# Changing a minibinder against a CopC domain-containing protein

The target, a CopC domain-containing protein from Hyphomicrobiaceae: MFIRTLALVMFCLFIGTSHAYAHAKMSKSSPAQGASVKAGLSEIQLGFSKPVRVMLVKVKNTDGKADVRAEFKPSKVFKTKFPFTVTPLAVGAHVVNWTSIAKDGHVMEGELLFKVVE

The starting 74-residue minibinder: GVEVEVEVDDPNVEIPVIAVIEEGDDTEVFIRLTNFKSSNPVIVTADSDYEMTVRARQQGGKLYLLLFLKKKNQ

Here is the predicted structure of the unmutated complex.
């Protein structure tokens, strides 16, 4: 009786190189990046160059250093456009901080900057 | 709702839940661990009524967990 045992341990490391925004970039938005818009804006849309899942948005009036209430619910659907409602925006500079994931699981974060004027 | 516990034996690691997505019988939990060292073990536990799959990505000194939970017997 002859028994042959071959134990092969293969350790495969998939080292992916990634750059900030390599899989998707924020593209079209409403308000546009760096734009000035009238007071009373109540809807923001984030747009991306490739389908992503936006997991979180935060909106802040940076002049008053106060958070703005935003109505955003993440979903399982990968898409390029993410509209959401905010409380009507006061005059001042605003930032939208967003967190997203690409289909390969890569996390991307960024900012939309705009200004609200009379 | 579904209960999930994440344990890391390092008091400097913060474990905020970033998003919870509930659609039908499926729940996803997105978690970002900050101040994370790759040598720290991470234990993720879910309610026994659920099957759990975990995807992890370490990026920029953070560990991102996406937990996929599906209720058994569907």
């Amino acid at each position: 009786m002859f028994i042959r045992t071959l134990a092969l341990v293969m350790f495969c490391l998939f080292i992916g190189t990634s750059h900030a925004y390599a899989h998707a970039k924020m593209s079209k938005s409403s308000p546009a990046q760096g734009a000035s818009v009238k007071a009373g804006l109540s809807e923001i849309q984030l747009g991306f160059s490739k389908p992503v899942r936006v997991m979180l948005v935060k909106v802040k009036n940076t002049d008053g250093k106060a958070d703005v209430r935003a109505e955003f619910k993440p979903s399982k659907v990968f898409k390029t456009k993410f509209p959401f409602t905010v409380t009507p925006l006061a005059v001042g500079a605003h930032v939208v901080n967003w967190t997203s994931i690409a289909k390969d699981g890569h996390v991307m974060e960024g900012e939309l900057l705009f200004k609200v004027v009379e | 709702g579904v209960e999930v516990e994440v344990e890391v034996d390092d008091p400097n690691v913060e474990i905020p839940v970033i998003a919870v997505i509930e659609e039908g019988d499926d729940t996803e939990v997105f978690i970002r661990l900050t101040n994370f060292k790759s040598s720290n073990p991470v234990i993720v536990t879910a309610d026994s009524d659920y099957e759990m799959t975990v995807r992890a990505r370490q990026q920029g000194g953070k560990l991102y967990l996406l937990l996929f939970l599906k209720k058994k017997n569907q």

The site lies mostly on the target's strands. Met55, Ile101 and Val107 offer nonpolar surface, Arg53 and Glu109 offer charges, and the loop from Pro74 to Lys76 lies alongside. All structures and outcomes here come from model predictions, and none from experiment.

Each step is compared with the template, the best design so far. Changed residues always belong to the binder.

## Step 1: Glu23→Ile/Gln59→Glu

Glu23 rests against the target's Lys76 and hydrogen-bonds to its backbone, while Gln59 does the same at Val107. What happens when both change?

Result: The variant is inferior by the score, with no reliable pose. Isoleucine cannot hydrogen-bond through its side chain and glutamate lacks glutamine's donor group, so either change could be responsible.

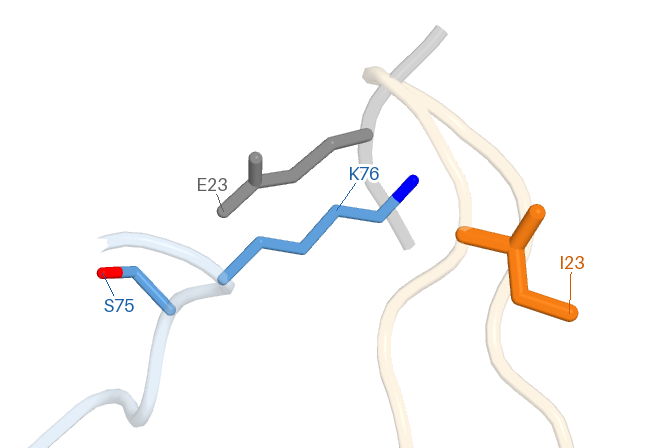
Glu23→Ile overlaid on the template pose near Ser75 and Lys76, with the old side chain gray, the new one orange and target residues blue. In every panel, a dashed line is a polar contact in that particular model; a bond that most other predictions lack is treated as absent in the text.

## Step 2: Phe30→Met

Phe30, on the binder's third strand, packs against the target's Met55, Thr99 and Ile101. How does a flexible nonpolar chain fare there?

Result: The modelled interaction gets weaker, and the binder's placement becomes uncertain. This template may depend on the ring's broad, rigid surface.

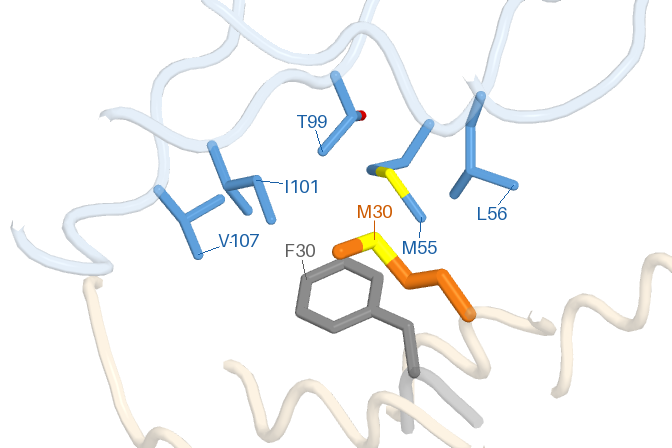
Phe30→Met with the target's Met55, Thr99 and Ile101.

## Step 3: Ile21→Val/Glu28→Lys

Ile21 lies against the target's Pro74 and Ser75. Glu28 forms a salt bridge with Arg53 and touches Lys76. What follows from shortening one and reversing the other's charge?

Result: The pair is inferior by the score and yields no dependable pose. Lysine beside two positive target residues is a plausible cause, though valine may also cost packing.

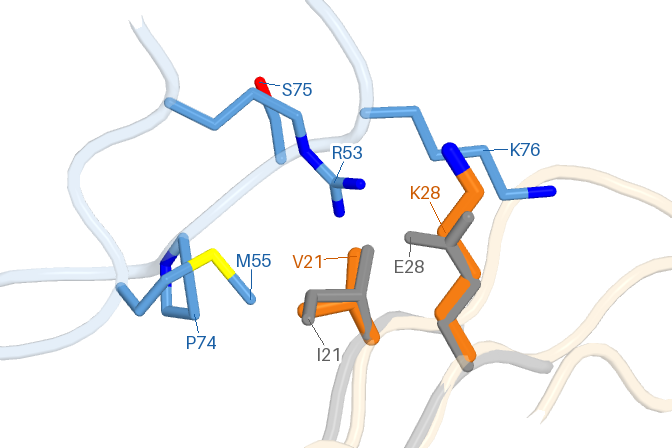
Ile21→Val/Glu28→Lys overlaid on the template pose near Arg53, Pro74 and Lys76.

## Step 4: Arg57→Glu

Arg57, on the fifth strand, hydrogen-bonds to the target's His106 and to the backbone of Asp104 and Gly105. What does a negative charge do here?

Result: The modelled interaction weakens, leaving the pose unresolved. Glutamate cannot donate hydrogen bonds to backbone carbonyls, which this template may need.

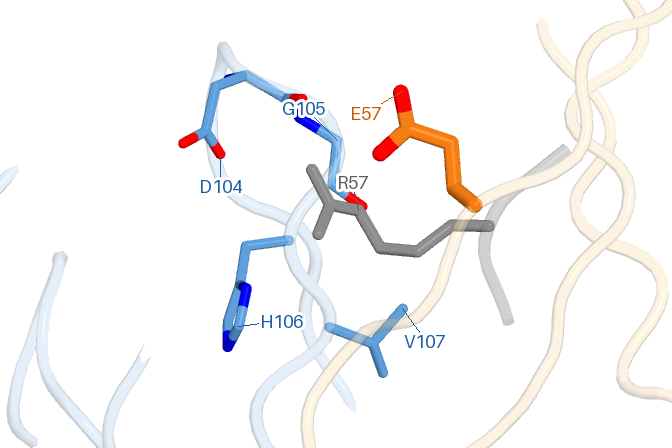
Arg57→Glu overlaid on the template pose beside Asp104 through Val107.

## Step 5: Ile18→Lys/Glu23→Asn

Ile18 only grazes the target's Leu56, and Glu23 holds Lys76. How do lysine and asparagine compare?

Result: They are far inferior by the score, and no trustworthy pose emerges. A charge arrives near nonpolar surface while another leaves Lys76, and their effects cannot be separated.

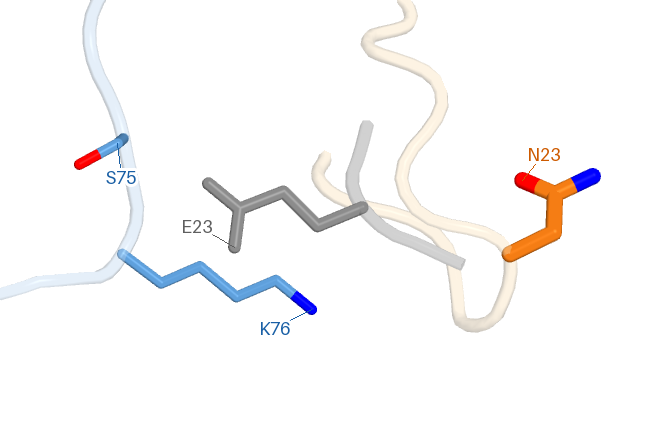
Glu23→Asn overlaid on the template pose near Ser75 and Lys76.

## Step 6: Arg32→Lys

Arg32 forms a salt bridge with the target's Glu109. Does the kind of positive side chain matter?

Result: The design is about level by the score, so the template stays. In a shifted pose, Lys32 keeps the bridge and also packs against Leu56. The charge seems to matter more than the group carrying it.

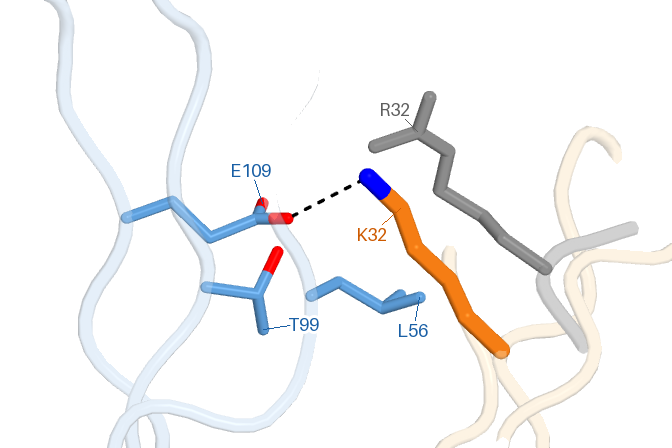
Arg32→Lys with the target's Leu56, Thr99 and Glu109.

## Step 7: Phe30→Asn

What if a small amide replaces the ring that covers the target's Met55, Thr99 and Ile101?

Result: The modelled interaction gets weaker, without a settled pose. Asparagine is probably too short and polar for this largely hydrophobic patch.

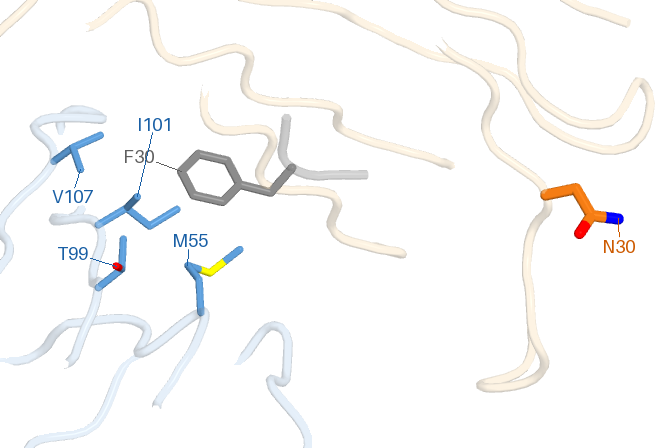
Phe30→Asn overlaid on the template pose near Met55, Thr99 and Ile101.

## Step 8: Tyr64→Asn/Leu66→Phe

On the sixth strand, Tyr64 leans on the target's Val107, and Leu66 brushes Arg53 and Ile101. What comes of moving the aromatic bulk from 64 to 66?

Result: The modelled interaction becomes much weaker, and the binder cannot be placed with confidence. Lost cover over Val107 or crowding by phenylalanine could each explain it.

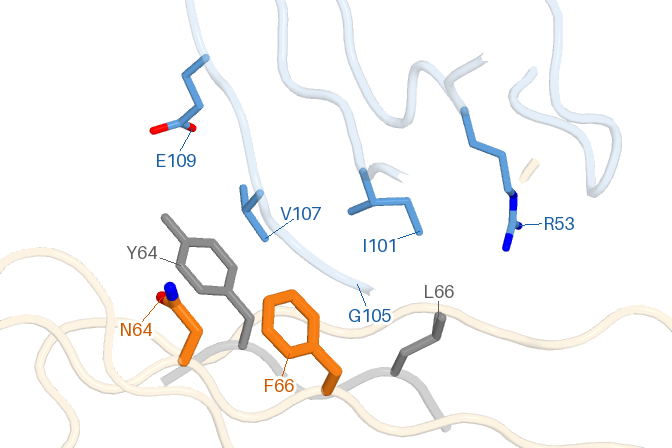
Tyr64→Asn/Leu66→Phe overlaid on the template pose near Arg53, Ile101 and Val107.

## Step 9: Glu23→Phe/Phe30→Arg

Glu23 meets the target's Lys76, and Phe30 covers the patch around Met55. How do a ring at 23 and a charge at 30 fare?

Result: This variant is far inferior by the score and lacks a reliable pose. Burying arginine is likely costly, and phenylalanine cannot supply Glu23's hydrogen bond.

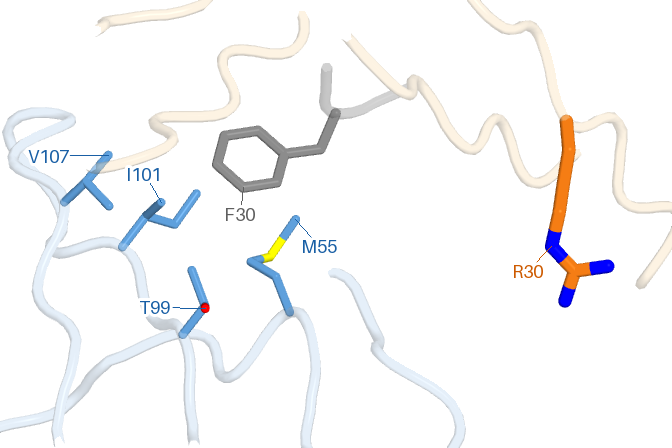
Phe30→Arg overlaid on the template pose near Met55, Thr99 and Ile101.

## Step 10: Glu28→Asp/Arg57→Lys

Glu28 pairs with the target's Arg53, and Arg57 bonds along Asp104 to His106. What happens when both shorten but keep their charges?

Result: The modelled interaction gets much weaker, with the pose in doubt. Reach and hydrogen-bond geometry may matter as well as charge at one or both positions.

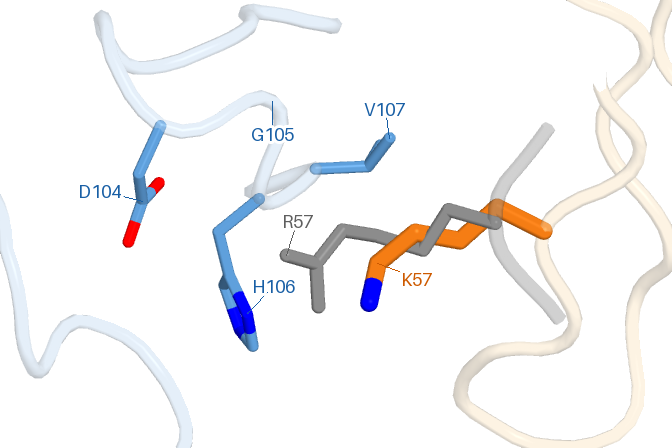
Arg57→Lys overlaid on the template pose beside Asp104 through Val107.

## Step 11: Asp26→Glu

Asp26 makes only glancing contact with the target's Lys76. What does an extra methylene do?

Result: The change is inferior by the score, and the pose is uncertain. So light a contact does not explain the loss.

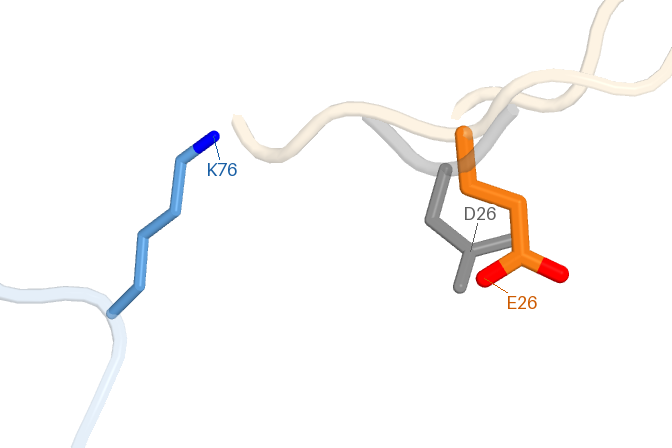
Asp26→Glu with the target's Lys76.

## Step 12: Ile21→Val/Glu23→Gly

Together, Ile21 and Glu23 cover the target's loop from Pro74 to Lys76. What is the effect of trimming both?

Result: The modelled interaction weakens greatly, and no clear pose remains. Smaller residues probably cover less of the loop, and glycine may also loosen the binder's second strand.

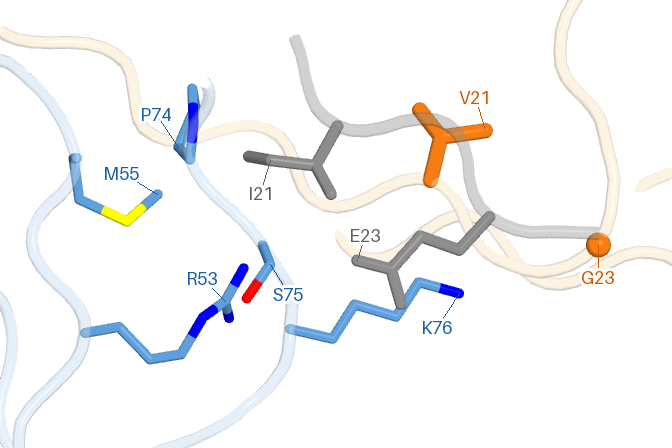
Ile21→Val/Glu23→Gly overlaid on the template pose near Pro74, Ser75 and Lys76.

## Step 13: Arg57→Ser/Tyr64→Phe

Arg57 reaches the target's Asp104 to His106, and Tyr64 sits on Val107. How do serine and phenylalanine compare?

Result: The pair is inferior by the score, with no dependable placement. Serine probably cannot span arginine's contacts, although the missing tyrosine hydroxyl may contribute.

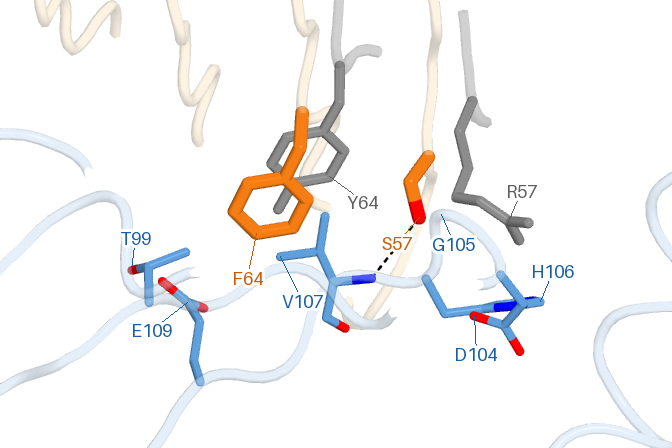
Arg57→Ser/Tyr64→Phe with the target's Asp104 through Val107 and Glu109.

## Step 14: Pro16→Glu

Pro16, on the second strand, has no lasting contact with the target. What does an acid do in its place?

Result: The modelled interaction gets much stronger, and this variant becomes the template. Glu16 forms a salt bridge with the target's Lys58. The pose shifts, bringing Ile18 onto Thr99, Ile21 onto Met55 and Phe30 onto Val107. The bridge plausibly anchors a closer fit, and removing proline may also regularize the strand.

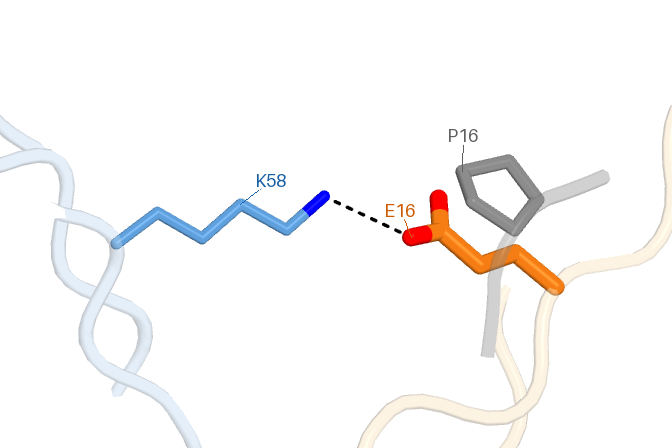
Pro16→Glu with the target's Lys58.

## Step 15: Arg57→His

Arg57 now packs against the target's Phe14, Gly105 and His106 and bonds to the backbone of Asp104 and Gly105. How does histidine fare?

Result: It is inferior by the score. His57 touches His106 and Val107 but makes no hydrogen bonds to them. As the pose moves, Ile18 leaves Thr99 and the binder's Arg32 nears the like-charged Lys58, all of which may contribute.

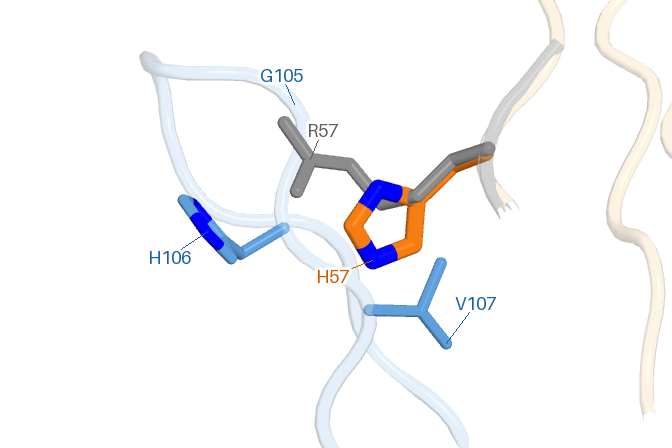
Arg57→His near Gly105, His106 and Val107, with the old binder laid onto the new pose.

## Step 16: Phe30→Met/Arg32→Lys

Phe30 covers the target's Met55, Ile101 and Val107, while Arg32 pairs with Glu109. What do these two earlier changes do together on the current template?

Result: The design is superior by the score, and both changes are carried forward. Met30 and Lys32 keep the same partners. In an adjusted pose, Ile18 replaces Ile21 against Met55, and Gln59 gains a hydrogen bond to His106. Methionine's flexibility may suit the fit that comes with Glu16, but neither change can be credited alone.

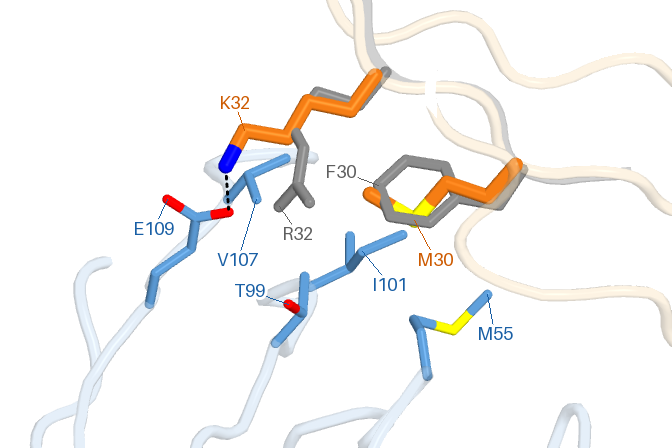
Phe30→Met/Arg32→Lys with the target's Met55, Ile101, Val107 and Glu109.

## Step 17: Glu23→Lys/Glu28→Asp

Glu23 lies against the target's Lys76, and Glu28 bridges to Arg53. What follows from reversing one charge and shortening the other side chain?

Result: The modelled interaction becomes much weaker, and the pose is no longer reliable. Lys23 may repel Lys76, and Asp28 may fall short of Arg53.

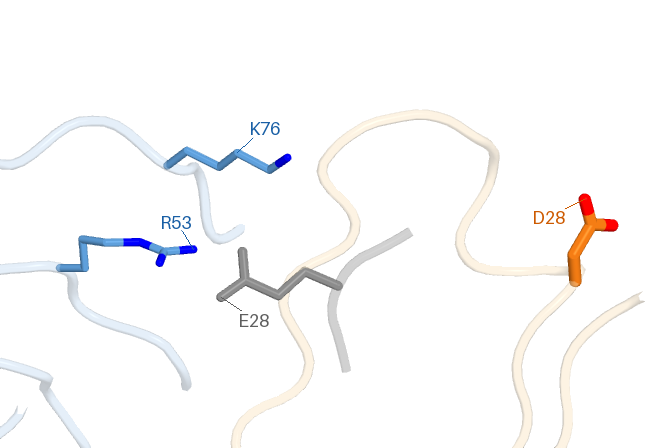
Glu28→Asp overlaid on the template pose near Arg53 and Lys76.

## Step 18: Ile43→Thr/Arg57→Glu

Ile43, on the fourth strand, makes no regular target contact. Arg57 bonds to the backbone of the target's Asp104 and Gly105 and touches His106. How do threonine and glutamate fare?

Result: The modelled interaction gets stronger, giving a new template. Glu57 hydrogen-bonds to His106 and the Val107 backbone, while Gln59 gives up its His106 bond and its packing on Val107. Thr43 stays off the interface. Since Arg57→Glu alone is inferior in step 4, the intervening changes may position glutamate better, or Thr43 may help indirectly.

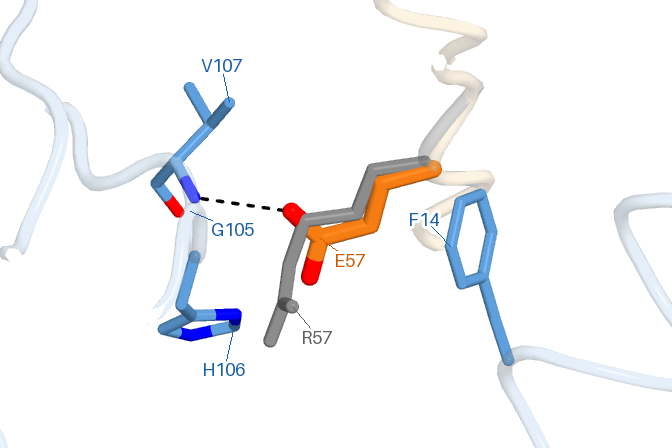
Arg57→Glu near Gly105, His106 and Val107, with the old binder laid onto the new pose.

## Step 19: Glu57→Ile/Leu63→Thr

Glu57 bonds to the target's His106 and Val107, while Leu63 has no persistent target contact. What do isoleucine and threonine do?

Result: The variant is inferior by the score. Ile57 merely packs against Val107, and Thr63 stays clear of the target. The pose shifts, with Gln59 regaining its packing on Val107 and Tyr64 leaving Glu109. The lost hydrogen bonds are a likely cause, though an effect of Thr63 is possible.

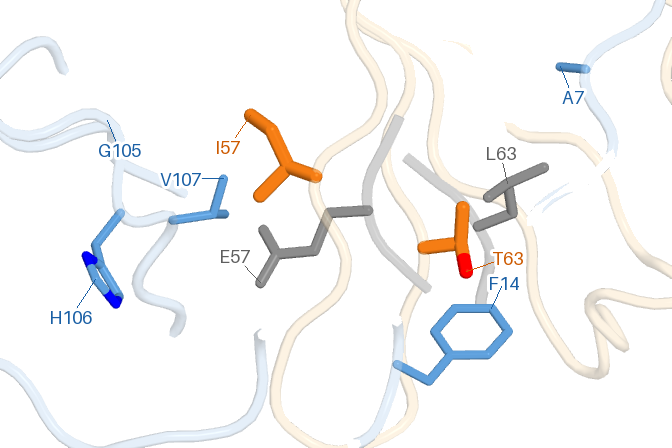
Glu57→Ile/Leu63→Thr with the target's Gly105, His106 and Val107.

## The final design

The best design comes from step 18 and carries Pro16→Glu/Phe30→Met/Arg32→Lys/Ile43→Thr/Arg57→Glu. It is far superior to the start by the score, and its interface is predicted with confidence.

Its sequence: GVEVEVEVDDPNVEIEVIAVIEEGDDTEVMIKLTNFKSSNPVTVTADSDYEMTVRAEQQGGKLYLLLFLKKKNQ

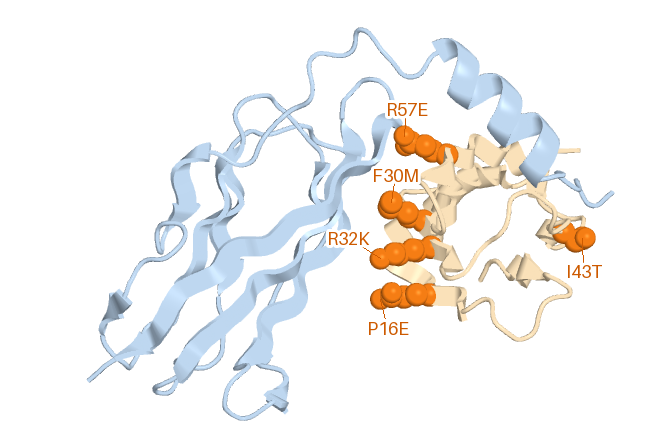
The final complex, with the target pale blue, the binder pale orange and side chains that differ from the start as orange spheres.

## What does this target want from a binder?

The predictions favor a nonpolar center ringed by matched charges. The binder's Met30 covers the target's Met55, Thr99, Ile101 and Val107, supported by Ile18, Ala19, Tyr64 and Leu66. Position 30 appears to need a sizeable hydrophobic side chain, with the choice of phenylalanine or methionine depending on its surroundings.

Around that center, the predictions favor glutamate at 16 for the target's Lys58, the clearest single gain, and glutamate at 28 for Arg53. Ile21 and Glu23 cover the loop from Pro74 to Lys76. The target's Glu109 takes a positive residue at 32, along with Lys62 and a hydrogen bond from Tyr64. Near His106 and Val107, the favored side chains are long and able to hydrogen-bond, as Glu57 and Gln59 are.

The predictions argue against polar or charged residues at 30, positive charges facing Arg53 or Lys76, shortening Glu28 and giving up the hydrogen bonds at 57, although much of that evidence comes from paired changes. They also show that a change that is inferior on one template can be part of a superior design on another.